The starting design was a 63-residue minibinder that laid two helices across a largely acidic face of its target, a MafI family immunity protein from Cyanobacteriota.

Target sequence: MSGAKQMFDYKVIESKLHQVINIVKPQLSETQIEFIVSDIHAGEWNLALETLCDILIEEEISIDLKSYELLQEVGNILNMERQTWEMLKVQVTPLYR

Starting binder: SVERLIILIERIIRRAQRIAREVVERIRRGDADLDKIEYKVEHVLGALDRVERLIEKLEEALQ

In silico complex, binder last:
Amino acid sequence: MSGAKQMFDYKVIESKLHQVINIVKPQLSETQIEFIVSDIHAGEWNLALETLCDILIEEEISIDLKSYELLQEVGNILNMERQTWEMLKVQVTPLYR
Amino acid sequence: SVERLIILIERIIRRAQRIAREVVERIRRGDADLDKIEYKVEHVLGALDRVERLIEKLEEALQ
Repeated sequence: MSGAKQMFDYKVIESKLHQVINIVKPQLSETQIEFIVSDIHAGEWNLALETLCDILIEEEISIDLKSYELLQEVGNILNMERQTWEMLKVQVTPLYR
Repeated sequence: SVERLIILIERIIRRAQRIAREVVERIRRGDADLDKIEYKVEHVLGALDRVERLIEKLEEALQ
């Protein structure tokens, strides 16, 4: 893979993850946010997605459709297992449909 | 729910095992990035702490 394409995908992934983090930030502790962000800073994109999804599931945090779709897009870009984010589907607020 | 807790516990454990295997492979290859190795080990330890707390939640749910 060319370095230029790989860097572009990395910035897209980082941007999408930060968009979700910013939306859910008021419902997370500072420690939880730092844990997710440290994965991003370490360049561990798979771990960052997994950590964010796990925390949202564990804390039973409702999310909007945009946030769910962003998580799904990251997971698809990274070619990760769907179950990583799909457990959150029941936590999406249907009112935004 | 009990089912969702079990699923979450299982996937955190699987992730910790994957990370631990990655640490072993880095050491085996002579990868000298000790900061990255330390980060991965801390992630495993943190994951195990979370599993312990989730097991407590599971025990409460089963009472």

All structures and binding effects here are model predictions, and experiments might show otherwise.

On the binder's first helix, Arg4 and Ile7 lay against target Met87, while Arg11, Arg15 and Arg18 formed salt bridges with the patch made by target Glu50 and Asp54. On the second helix, Lys36 and Lys40 paired with target Glu44, Tyr39 and His43 hydrogen-bonded to target Asp39, and Arg50 reached target Glu58. This design was the first running best, and each mutant was built on whichever design then held that place.

The Y39Q+H43L mutant's predicted affinity sank far below that of the start. Besides bonding to target Asp39, Tyr39 had rested on target Ala42 and Glu44, and His43 on target Phe35 and Leu47. With both rings gone, the binder could not be placed reliably, and the loss could not be assigned to either substitution.

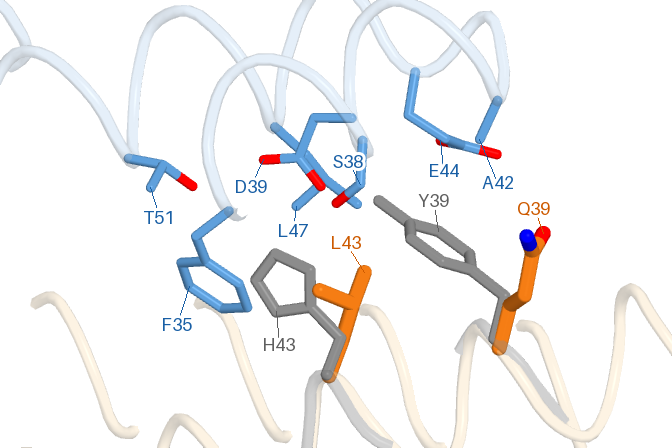
Y39Q+H43L is overlaid on the earlier pose near target Phe35, Asp39 and Glu44, with old side chains gray, new ones orange and target residues blue. In every panel, a dashed line is a polar contact in that particular model; the text counts only contacts that most of the models share.

Set against the running best, K36E was about equal in computed binding. Lys36 had bonded to the backbone of target Ala42 and paired with target Glu44, whereas glutamate put a like charge beside that acid. The contacts do not explain why this cost so little, and the substitution was not kept.

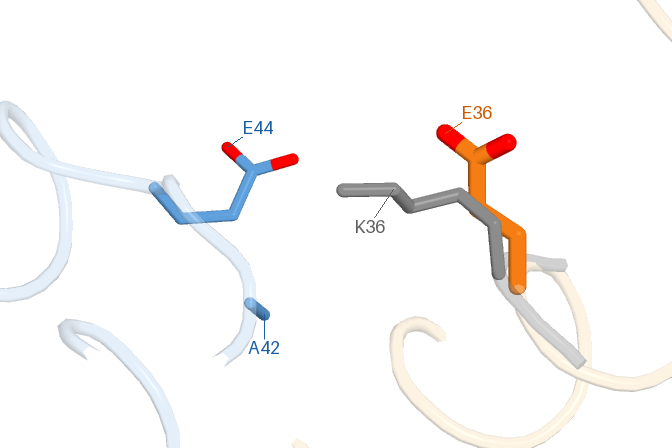
K36E is shown with target Ala42 and Glu44.

G46D made predicted binding stronger and was carried forward. Gly46, in the second helix, had made no lasting contact, but aspartate leaned on target Phe35. Binder Arg50 also gained a salt bridge to target Asp54, while Lys36 lost its backbone hydrogen bond. The added packing may have helped, as may replacing a flexible glycine within a helix.

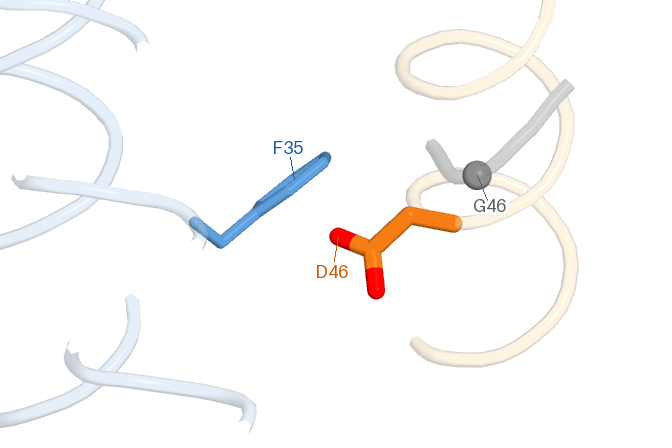
G46D is shown with target Phe35.

For R11Y+R50Y, the modelled effect on binding was severely destabilizing. Both arginines had paired with target Asp54; Arg11 had also bonded to the backbone of target Gln83 and Thr84, and Arg50 to target Glu58. No dependable pose emerged with the tyrosines. Neutral, rigid rings presumably suited this acidic patch poorly, though their effects were not separated here.

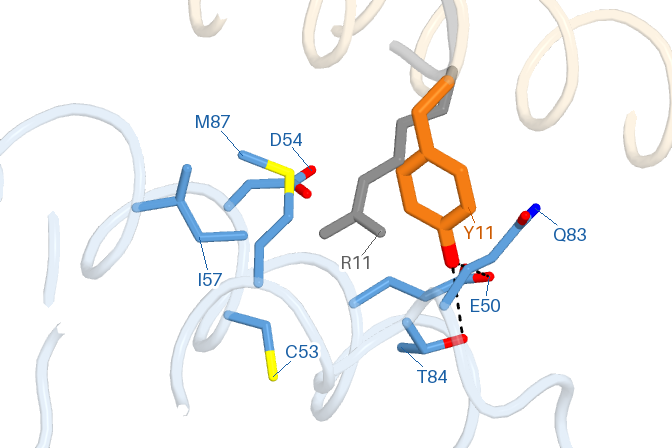
R11Y is shown near target Asp54, Gln83 and Thr84.

Carrying R15N, the binder was predicted to bind less well than the running best. Arg15 had stretched from the first helix over target Leu47 to pair with target Glu50 and Asp54. Asparagine only grazed those acids, apparently lacking the reach and charge to engage them.

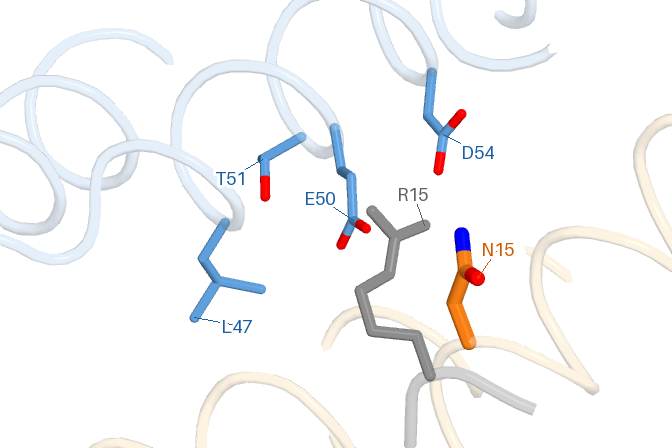
R15N is shown with target Leu47, Glu50 and Asp54.

The Y39E mutant's expected affinity fell below the running best. Glutamate kept none of the tyrosine's hold on target Asp39, Ala42 and Glu44, and was plausibly repelled by the acids there. The salt bridges from binder Arg15 to target Glu50 and from binder Arg50 to target Asp54 also disappeared.

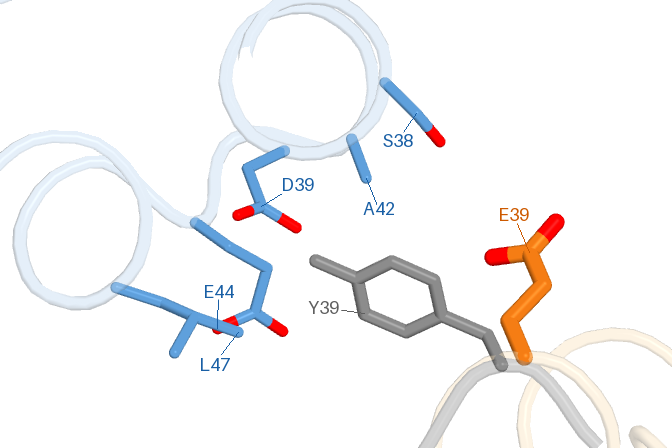
Y39E is shown with target Asp39, Ala42 and Glu44.

Compared with the running best, R15K+Y39L proved superior in modelled binding, and both substitutions joined G46D. Lys15 kept the salt bridge to target Asp54 and still lay against target Glu50, though no longer paired with it. Leu39 exchanged the tyrosine's contacts for packing on target Ser38. Elsewhere, binder Arg4 moved from target Met87 to the backbone of Ile57. Lysine preserved the charge that asparagine had lacked, and leucine avoided glutamate's likely repulsion, but neither could be credited alone.

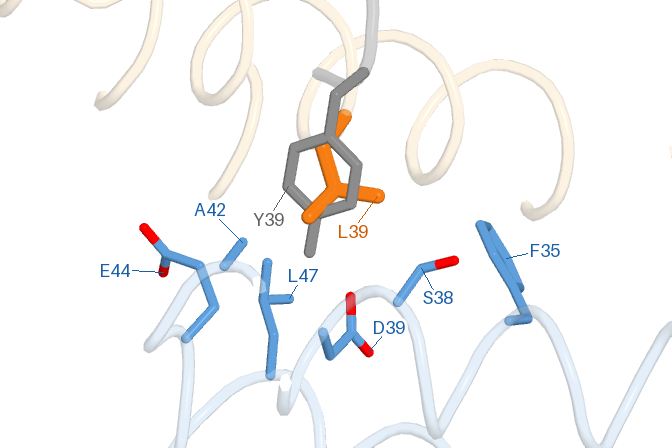
Y39L is shown near target Phe35, Ser38 and Asp39.

H43N weakened predicted binding. His43, midway along the second helix, had been nestled among target Phe35, Asp39, Leu47 and Thr51. Asparagine retained the Phe35 contact and the hydrogen bond to Asp39 but lost the remaining packing, suggesting that the ring's fit mattered beyond its hydrogen bond.

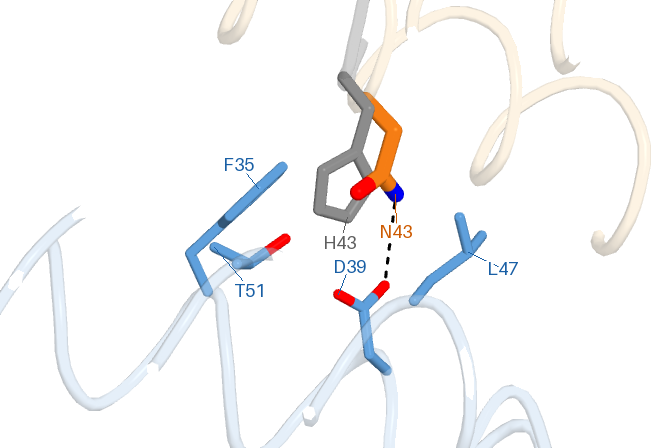
H43N is shown among target Phe35, Asp39, Leu47 and Thr51.

The computed verdict on R50Y was a large loss of binding. Arg50 had bridged target Asp54 and Glu58, and with tyrosine there the binder had no trustworthy placement. This substitution was therefore damaging even with binder Arg11 intact, perhaps because a bulky ring fitted badly beside those acids.

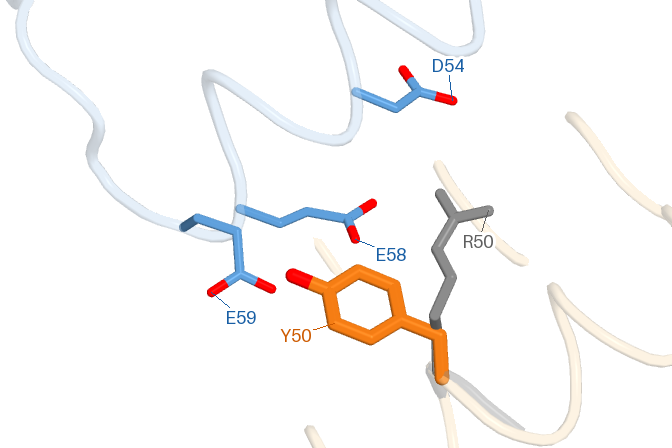
R50Y is overlaid on the earlier pose beside target Asp54, Glu58 and Glu59.

With H43Q, the binder was greatly impaired in predicted binding. Like asparagine, glutamine touched target Phe35 and bonded to target Asp39 while giving up target Leu47 and Thr51. A longer amide thus seemed no substitute for the ring, although these contacts do not explain why it fared worse than the shorter one.

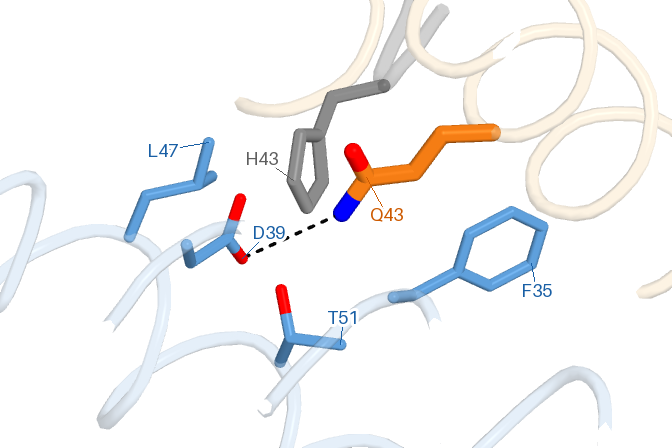
H43Q is shown among target Phe35, Asp39, Leu47 and Thr51.

The R18K+R26Q mutant's predicted affinity stayed roughly level with the running best, and the pair was not kept. On the first helix, Lys18 maintained the arginine's salt bridge to target Glu50, while Gln26 gave up the one Arg26 had made to target Glu44. That bridge appeared dispensable, at least in this combination.

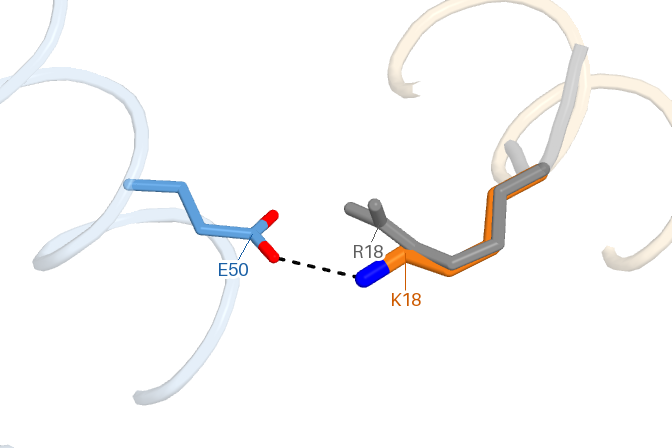
R18K is shown with target Glu50.

Against the running best, K36F was far inferior in computed binding. Lys36 had both packed against and paired with target Glu44, whereas phenylalanine found no steady partner. Since glutamate had been tolerated here in the starting design, lost charge alone seemed an incomplete explanation; the unpartnered aromatic ring or the changed background may have mattered.

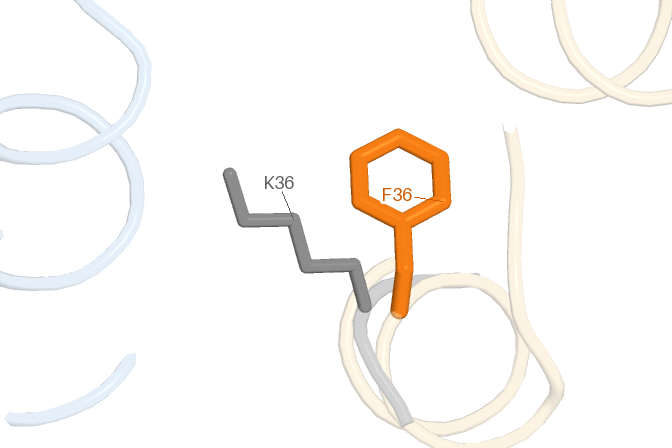
K36F is shown with the old binder laid onto the new pose and no target residue near enough to draw.

K36F+K57R made modelled binding weaker. Phe36 again lost touch with target Glu44, but near the other end of the helix Arg57 bonded to the backbone of target Glu58 and paired with target Glu60, where Lys57 had made no steady contact. The loss was smaller than with K36F alone, suggesting partial compensation by the arginine.

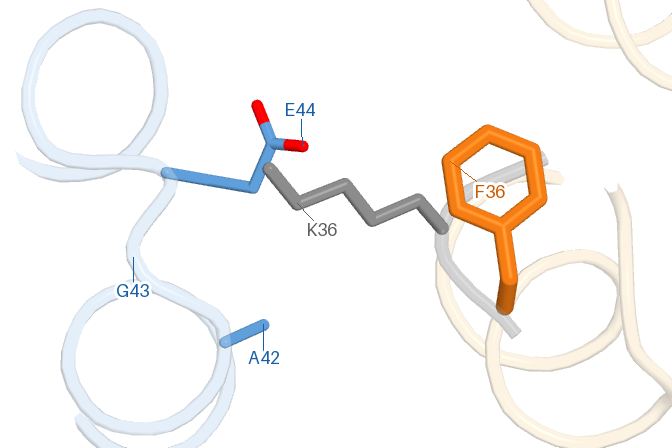
K36F is shown near target Ala42, Gly43 and Glu44.

R50S was predicted to stabilize binding and became part of the running best. Serine replaced the salt bridges to target Asp54 and Glu58 with a hydrogen bond to Glu58. Meanwhile, binder Arg4 returned to target Met87, and binder Leu8 to target Asp54. Taken with the tyrosine result, this suggested that size mattered more than charge here, a small side chain perhaps letting the first helix settle better.

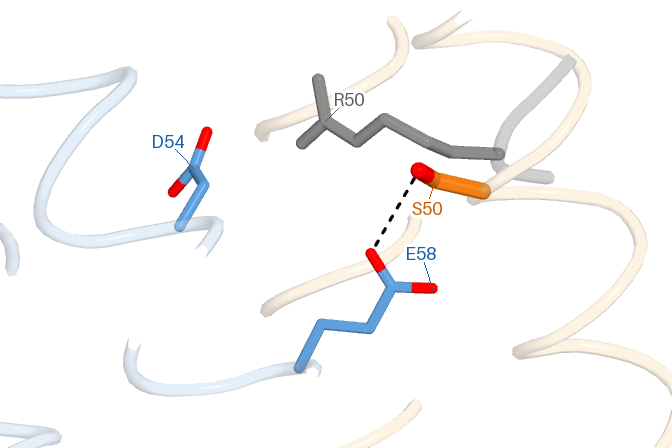
R50S is shown with target Asp54 and Glu58.

Carrying R11N, the binder lost ground in computed binding. Arg11 had tied target Asp54 to the backbone of target Gln83 and Thr84, whereas asparagine scarcely brushed Asp54 and Gln83. Spanning those sites probably required arginine's length and its charged, hydrogen-donating tip.

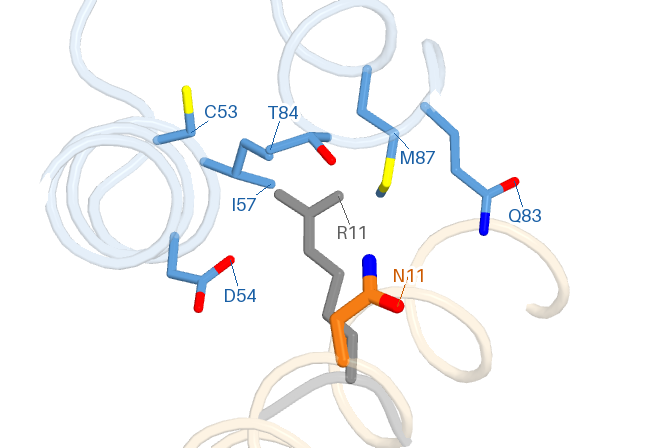
R11N is shown near target Asp54, Gln83 and Thr84.

The H43L mutant's expected affinity dropped far below the running best. In this background His43 had rested on target Phe35 and Thr51, and leucine kept only Phe35. Every replacement that could be placed had lost the Thr51 contact, consistent with a site that preferred a flat, polar ring.

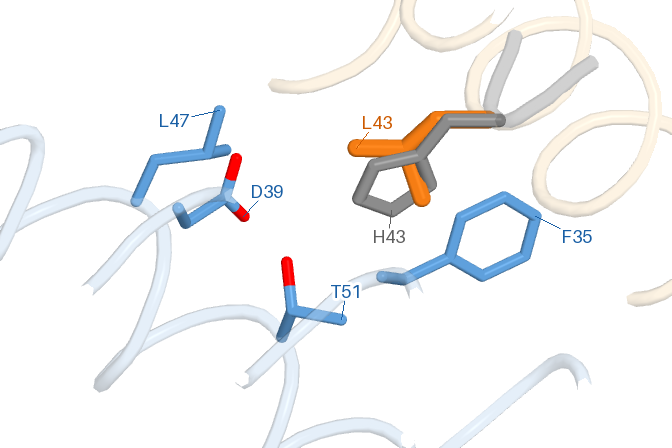
H43L is shown among target Phe35, Asp39, Leu47 and Thr51.

Set beside the running best, E22Q+S50R was much poorer in predicted binding. Gln22, on the first helix, removed a like charge near target Glu44 but made only glancing contact. The restored Arg50 paired with target Glu58 and Glu59 and lay on target Ile55, without regaining Asp54. Losing the serine probably contributed, but Gln22 was never tested alone, and the contacts do not account for so large a drop.

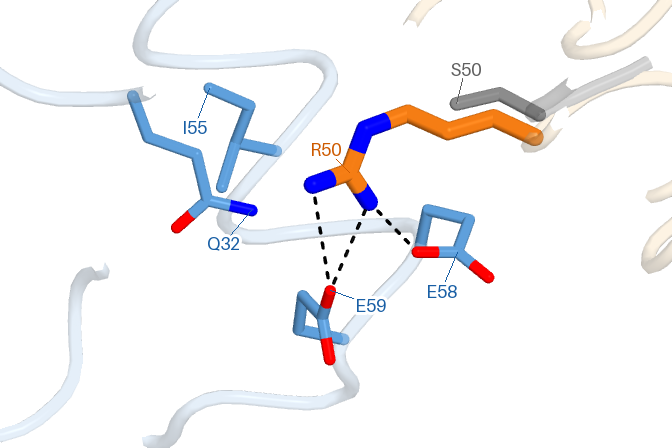
S50R is shown near target Ile55, Glu58 and Glu59.

The best design overall carried R15K+Y39L+G46D+R50S. It had a confidently modelled interface and was predicted to bind far better than the start.

Final binder: SVERLIILIERIIRKAQRIAREVVERIRRGDADLDKIELKVEHVLDALDSVERLIEKLEEALQ

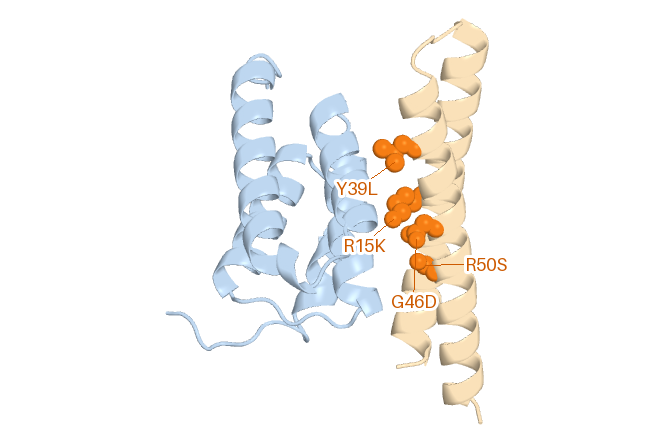
The final complex is shown with the target pale blue, the binder pale orange and the side chains that differ from the start as orange spheres.

For this target, the predictions favored long, positive side chains on the binder's first helix: Arg11 and Lys15 facing target Asp54, and arginine or lysine at 18 facing target Glu50. Around them, Arg4 and Ile7 covered target Met87, Leu8 met target Ile57, and Ile19 met target Leu47. On the second helix, they favored histidine at 43 against target Phe35 and Thr51, aspartate over glycine at 46, a small polar serine at 50 beside target Glu58, and leucine at 39 when accompanied by Lys15. They argued against short, neutral asparagine at binder positions 11 and 15, glutamate at 39, aromatic rings at 36 and 50, and every tested replacement of His43.